# Side-chain replacements in a minibinder against an Acidipropionibacterium DUF3263 protein

The starting design was a helical minibinder of 88 residues, set against a largely helical surface of a DUF3263 domain-containing protein from Acidipropionibacterium. Every structure and effect described here was predicted by computer rather than measured.

Target sequence: MMTDASQQHPDDDLASSDAALLEMEEDWQLGRITGDKEALIRDRLGISSPRYHQRLNELLDDPAAAAHSPALIGRLRRVRDQRRAARSADRLE

Starting design: SEELERLEKLLKKYIKQDNEEKAKETAREILLYLIKRGDPLKGAQIIFEPMLEVIEVEEYGEFVLKFYKEQGVSEEKIEEFKRYHNGR

A model of the two together, with the target as the first chain:
């Protein structure tokens, strides 16, 4: 049977789960989903919220993630860079 | 739970004010409240999403662990938090 819109990637679980993570974060930031984010992360992705955010940080430097979600990754990189610049300024006084 | 609700409102207030110092102080009060009630993991969970507005997830982990060690939280409960922080 041919598959059109439904795909399973047991060999590529990391890529498949990474895509779901990126899509959830974008939907969250756009207000498309609301409520208890930790519960939604657990229900949809099977991981804790800290693990979700740790993985998101790892994906910031992954070219495949940037290709999949360029607007999201771009925004998150800018926030990271601003935070890093602010911490360097604090050290200089 | 009246005190906890007040602390959670106060935490949100300081985060909205972009006051990292006061947010961290309030987060410690929430953690301590739950430590004294025998459920330190619950305290860590309560503060997680709010604190990400002012600190990164790695700093959150260090922040909680440092406070747990200062308060003498049992090794069993510390390991429970580490499993939560690391994804399981």
């Amino acid at each position: 049977m041919m598959t059109d819109a439904s795909q399973q990637h047991p060999d590529d679980d990391l890529a498949s789960s990474d895509a779901a993570l990126l899509e959830m974060e974008e939907d969250w930031q756009l207000g498309r989903i609301t409520g208890d984010k930790e519960a939604l992360i657990r229900d949809r992705l099977g991981i804790s919220s800290p693990r979700y955010h740790q993985r998101l940080n790892e994906l910031l430097d992954d070219p495949a993630a940037a290709a999949h979600s360029p607007a999201l990754i771009g925004r998150l990189r800018r926030v990271r860079d601003q935070r890093r610049a602010a911490r360097s300024a604090d050290r200089l006084e | 739970s009246e005190e906890l609700e007040r602390l959670e409102k106060l935490l949100k207030k300081y985060i909205k004010q972009d006051n990292e110092e006061k947010a961290k102080e309030t987060a410690r009060e929430i953690l301590l409240y739950l430590i004294k009630r025998g459920d330190p993991l619950k305290g860590a969970q309560i503060i997680f999403e709010p604190m990400l507005e002012v600190i990164e997830v790695e700093e959150y982990g260090e922040f909680v662990l440092k406070f747990y060690k200062e308060q003498g939280v049992s090794e069993e409960k510390i390991e429970e938090f580490k499993r939560y922080h690391n994804g399981r």

From helix 3 of the binder, F48 lay against target S49, P50 and H53, L52 rested on target H53, and E49 hydrogen-bonded to target S49. In the following loop, I55 and E56 met target R83. In helix 4, V57 covered target P50, H53 and Q54, while E59 formed a salt bridge with target R87. From helix 5, Y84 nestled among target E38, S48 and P50, and H85 met target P50 and Q54. This was the first working design, and each trial was built on and compared with the working design of the moment.

Trial 1. The replacement F48→L was predicted to improve binding and was carried forward. Leucine in helix 3 touched target S49, P50 and H53 just as phenylalanine had, suggesting that this patch needed a nonpolar partner but not an aromatic ring. Elsewhere, binder R88 gained a backbone hydrogen bond to target R42, while binder E49 lost its hydrogen bond to target S49 and binder H85 its backbone bond to target Q54.

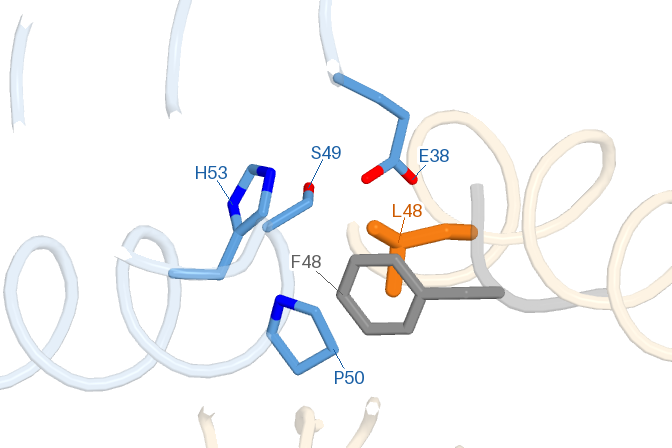
F48→L is shown beside target E38, S49, P50 and H53, with the old side chain gray, the new one orange and the target's residues blue. In every panel, a dashed line is a polar contact in that particular model; the description keeps to bonds found in a majority of the models.

Trial 2. Y84→H with R88→E ranked far lower, and neither was kept. Tyrosine had hydrogen-bonded to target E38, made a backbone bond with target S48 and leaned on target P50, while the terminal arginine had met target R42. The variant could not be placed reliably. The shorter histidine may have failed to span the tyrosine's site, but its effect could not be separated from the charge reversal.

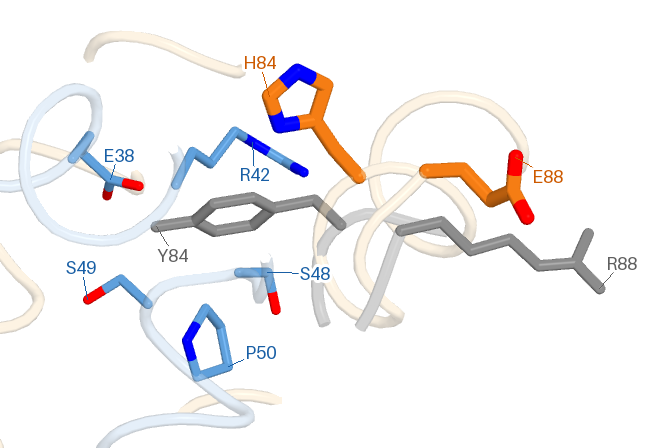
Y84→H and R88→E are laid onto the earlier design's pose, near target E38, R42, S48, S49 and P50.

Trial 3. E20→R, in helix 2, was predicted to impair binding and was dropped. Neither side chain held a steady contact with the target, so no direct interaction explained the result. The binder did shift, gaining some contacts but losing others, including the salt bridge from its E49 to target K37 and the hydrogen bond from its Y84 to target E38.

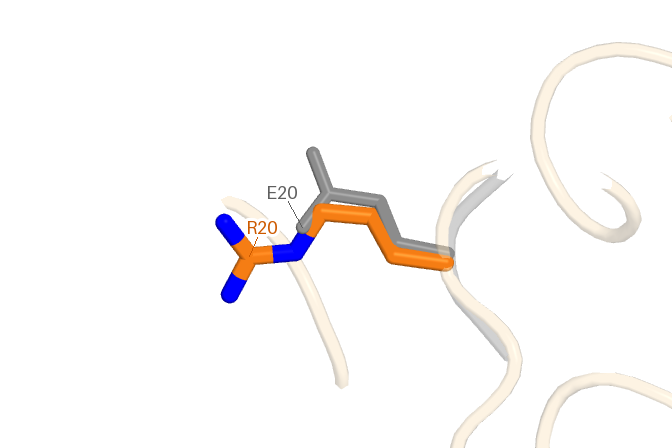
E20→R is shown with the old binder laid onto the new pose and no target residue close enough to draw.

Trial 4. The variant carrying V54→A and H85→S was expected to be a much weaker binder and was set aside. Valine in helix 3 had only grazed target R83 and R87, whereas histidine had rested on target P50. No dependable pose emerged. Both replacements removed bulk, which may have cost packing at the interface or within the binder.

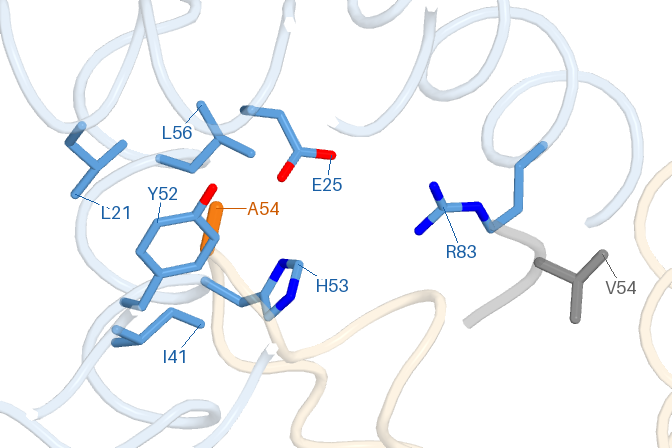
V54→A is laid onto the earlier design's pose, with target L21, E25, I41, Y52, H53, L56 and R83.

Trial 5. E53→L, in helix 3, was expected to reduce affinity, so glutamate stayed. Both side chains merely brushed target R83, and leucine apparently gave up a charge without finding nonpolar surface to cover. Binder H85 also lost its contact with target P50, although binder D18 and Y84 gained contacts with target R83 and S49, respectively.

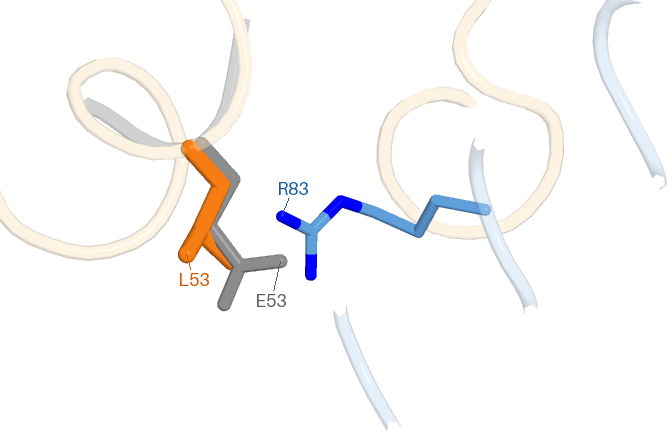
E53→L appears beside target R83, with the old binder laid onto the new pose.

Trial 6. E53→W ranked lower and was not retained. Where glutamate had hardly reached the target, tryptophan lay against target V79 and made a backbone hydrogen bond with target R83. These added contacts did not explain the decline. Together with the leucine result, it suggested that a large hydrophobic residue suited this position poorly.

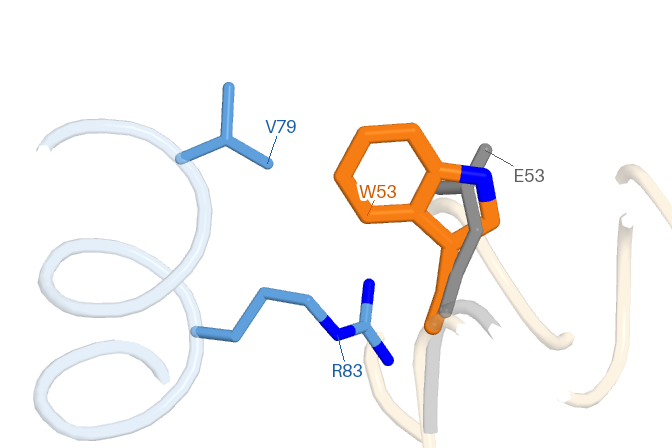
E53→W appears beside target V79 and R83, with the old binder laid onto the new pose.

Trial 7. V57→S, in helix 4, was predicted to be harmful, and valine remained. Valine had fitted against target P50 and Q54, but serine made no lasting contact. The binder shifted, parting its Q45 from target E38 and its H85 from target P50. A small polar group probably could not supply the packing of valine's branched hydrocarbon.

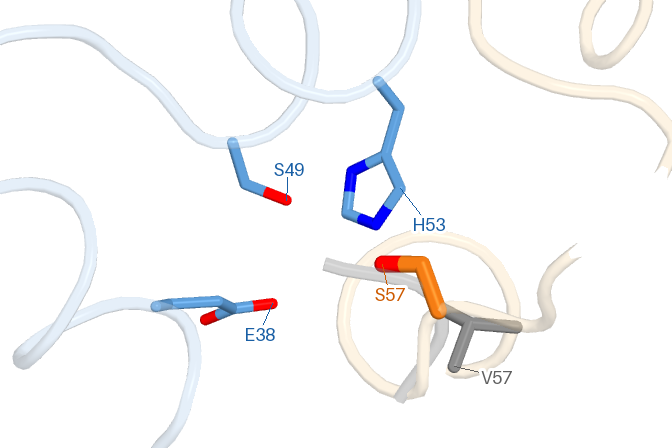
V57→S is shown with target E38, S49 and H53, the old binder laid onto the new pose.

Trial 8. Y84→K together with H85→F was predicted to impair binding severely, leaving the working design unchanged. The original helix 5 neighbors had both rested on target P50, and the variant had no reliable placement. Lysine could in principle pair with target E38, but it lacked tyrosine's flat ring. That loss was a plausible cause, although the phenylalanine may also have contributed.

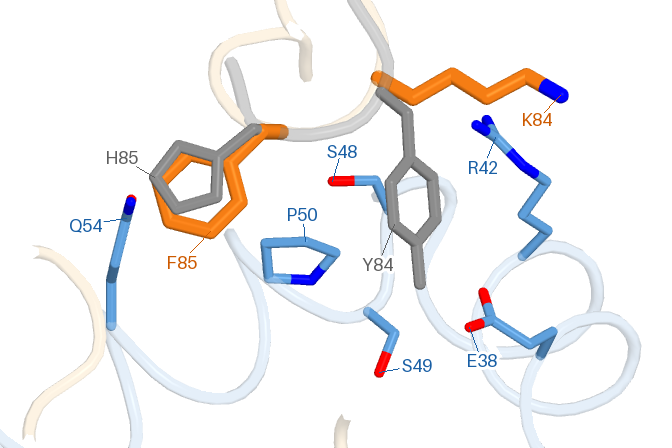
Y84→K and H85→F are laid onto the earlier design's pose, near target E38, R42, S48, S49, P50 and Q54.

Trial 9. I55→G, in the loop after helix 3, ranked far lower and was discarded. Isoleucine had only skimmed target R87, yet without it no convincing complex was predicted. So slight a contact hardly accounted for the effect. Glycine, with no side chain and great backbone freedom, may have loosened the loop between two contacting helices.

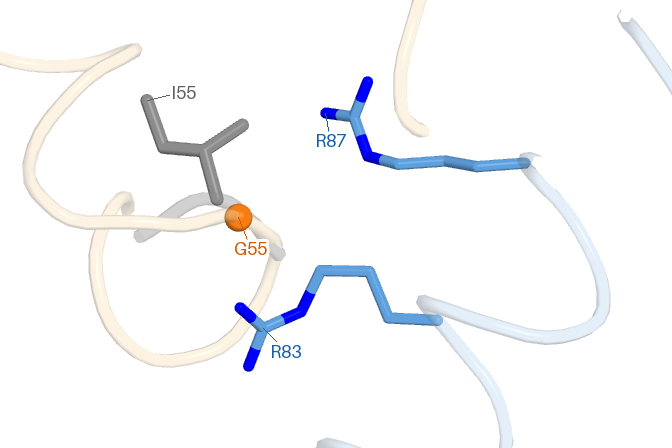
I55→G is laid onto the earlier design's pose, beside target R83 and R87.

Trial 10. I55→W was predicted to be harmless but offered no gain, so isoleucine stayed. Tryptophan made only glancing contact with target R83 and R87, much as isoleucine had with the latter. Set beside the glycine result, this suggested that the loop needed a substantial side chain but tolerated different shapes.

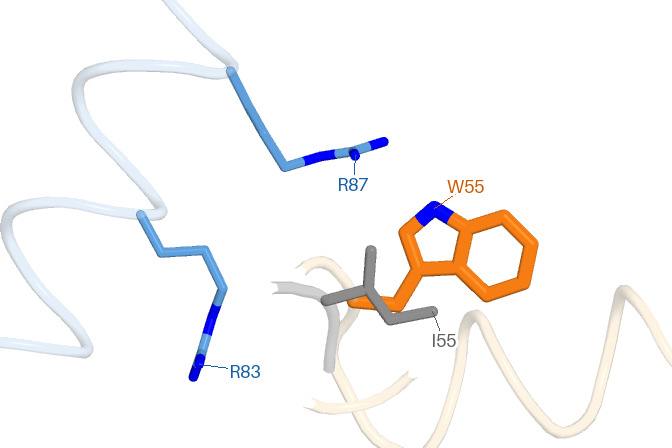
I55→W is shown beside target R83 and R87.

Trial 11. E53→K was expected to enhance affinity and joined L48 in the working design. A marginal contact with target R83 became a backbone hydrogen bond. Tryptophan had made such a bond too and ranked lower, so the bond alone was no explanation. Lysine's flexible chain and water-compatible tip may have allowed it at less cost.

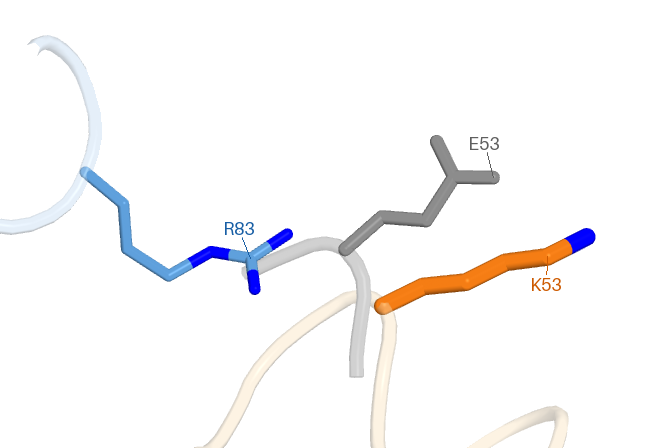
E53→K is shown beside target R83.

Trial 12. Combining L48→H with I55→Q was expected to reduce affinity sharply, and the pair was rejected. Leucine had lain against target S49 and P50, while isoleucine had just reached target R83 and R87. The variant's position on the target was uncertain. Both replacements put polar groups in place of hydrocarbon, and either could have been responsible.

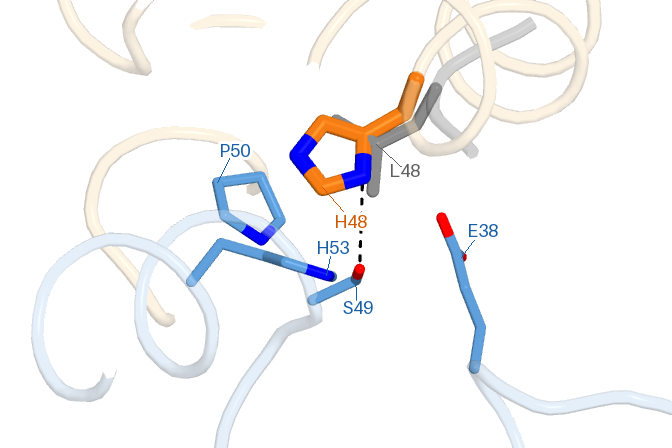
L48→H is shown with target E38, S49, P50 and H53.

Trial 13. L48→H with E58→Y ranked far lower and was not adopted. Again no trustworthy pose was found. Glutamate in helix 4 had scarcely touched target Q54, so the loss of leucine's packing against target S49 and P50, shared with the previous trial, seemed the likelier cause. Histidine was never tested alone at this position, however.

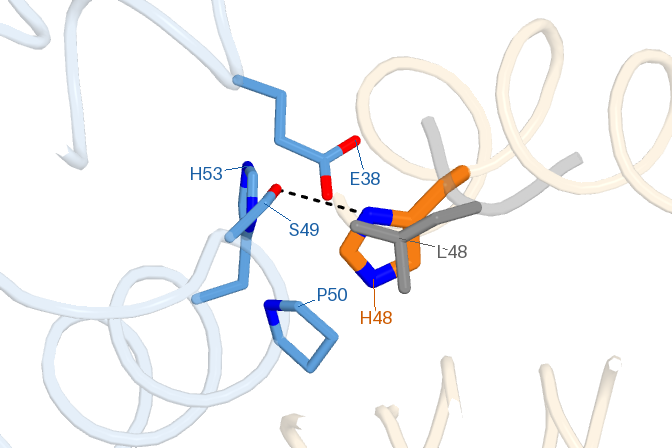
L48→H appears among target E38, S49, P50 and H53.

Trial 14. D18→L with R88→D was predicted to improve binding greatly, and both entered the working design. Aspartate 18, in a binder loop, had held no steady contact, whereas leucine settled against target Q82 and A86. Position 88 had no stable partner before or after. Binder L48 regained target H53, though binder K53 lost its bond to target R83, binder V57 left target P50, and like charges drew together around target R87 and D90. The new nonpolar packing was a plausible source of the gain, but neither replacement was tested alone.

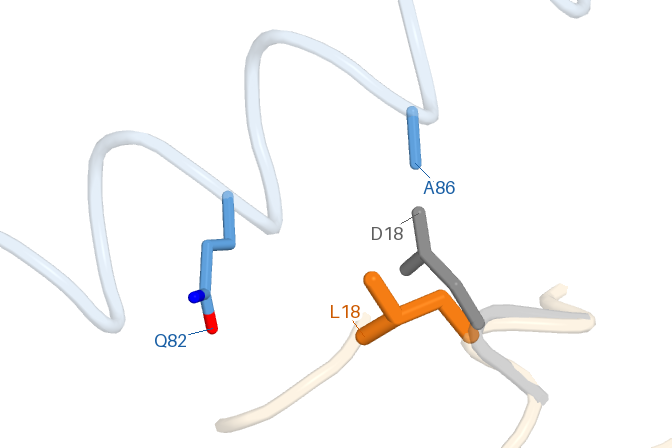
D18→L appears beside target Q82 and A86, with the old binder laid onto the new pose.

Trial 15. Y84→F was predicted to be very harmful, so tyrosine was retained. Phenylalanine preserved the packing against target E38 and P50 and the backbone bond with target S48, but had no hydroxyl to hydrogen-bond with the E38 carboxylate. Other contacts changed too, and a new bond from binder Q45 to target E38 did not compensate. The comparison pointed to the hydroxyl as an important part of this anchor.

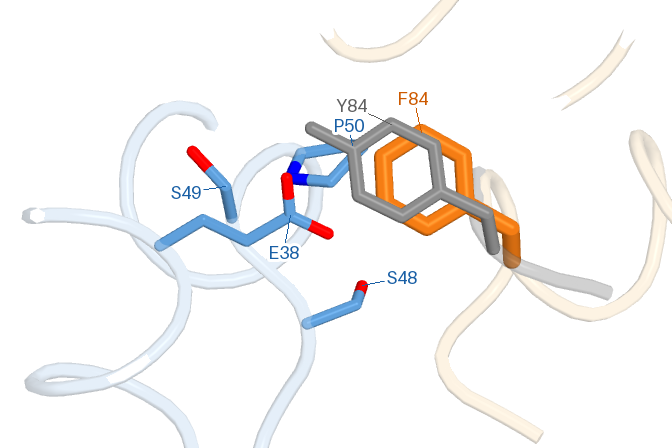
Y84→F is shown with target E38, S48, S49 and P50.

Trial 16. The H85→F variant was expected to be a weaker binder and was not kept. Both rings rested on target P50, so the local contact did not explain the difference. The cost may have arisen farther away: although binder V57 regained target P50, binder K53, V54 and E56 lost interactions with target V79, R87 and R84, respectively.

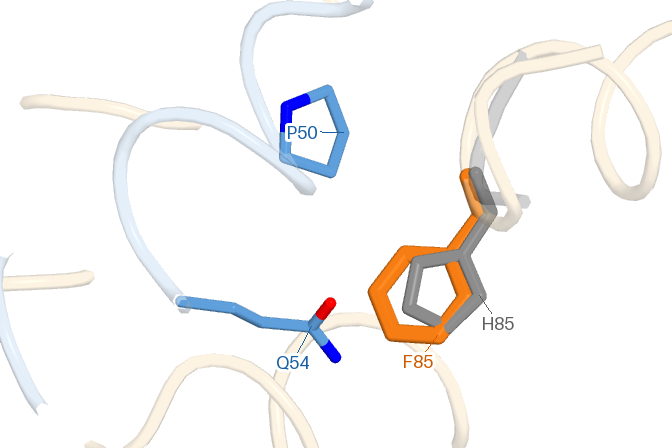
H85→F is shown beside target P50 and Q54.

Trial 17. E20→Q ranked far lower, and glutamate stayed. Unlike in trial 3, binder E20 now formed a salt bridge with target R87, while lying near the like-charged target D90. Glutamine, similar in size but neutral, only brushed target A86, R87 and D90. The attraction to arginine appeared to matter more than any repulsion from aspartate.

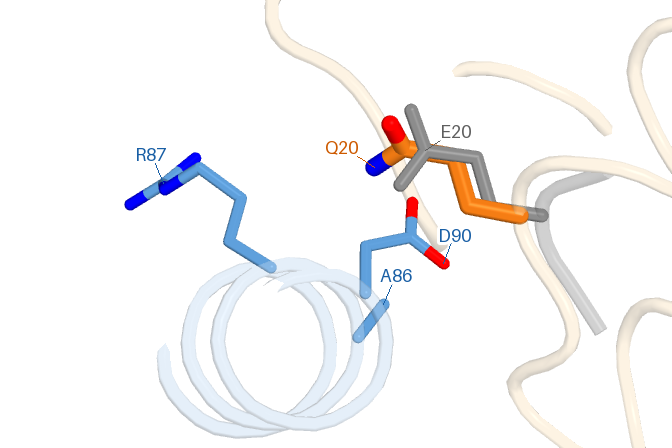
E20→Q is shown beside target A86, R87 and D90.

The best design overall was that of trial 14, which carried D18→L, F48→L, E53→K and R88→D. It ranked far higher than the start, and its interface was predicted with confidence.

Final design: SEELERLEKLLKKYIKQLNEEKAKETAREILLYLIKRGDPLKGAQIILEPMLKVIEVEEYGEFVLKFYKEQGVSEEKIEEFKRYHNGD

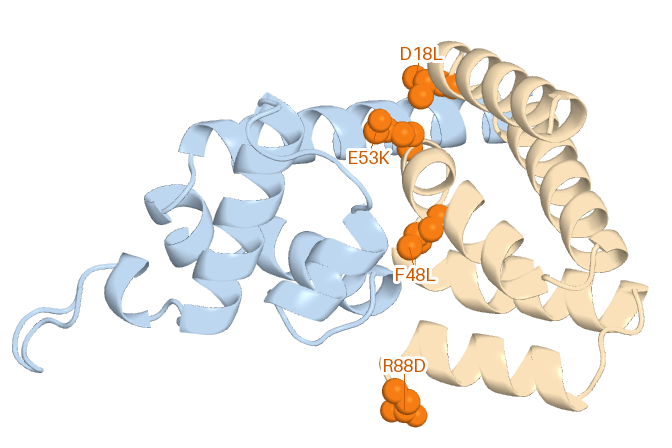
The whole final complex is shown with the target pale blue, the binder pale orange and the side chains that differ from the start as orange spheres.

The predictions favored a binder that covered two parts of this target. Around target P50 and H53, they favored nonpolar packing from binder L48 and V57, accompanied by the untested L52. Beside these, they preferred histidine to phenylalanine at binder position 85, and strongly preferred tyrosine at 84, with its ring on target P50 and its hydroxyl bonded to target E38. Along the arginine-rich target helix from V79 to D90, they favored glutamate at binder position 20 to pair with target R87, lysine at 53 and a bulky residue at 55. The best design also placed L18, introduced together with D88, against target Q82 and A86, and its unvaried E56 and E59 formed further salt bridges with the target's arginines.

The predictions argued against removing the hydroxyl at binder position 84, neutralizing or reversing the charge at 20, and placing serine at 57, glycine at 55 or a large hydrophobic residue at 53. On the evidence of paired replacements only, they also disfavored histidine in place of the nonpolar side chain at 48.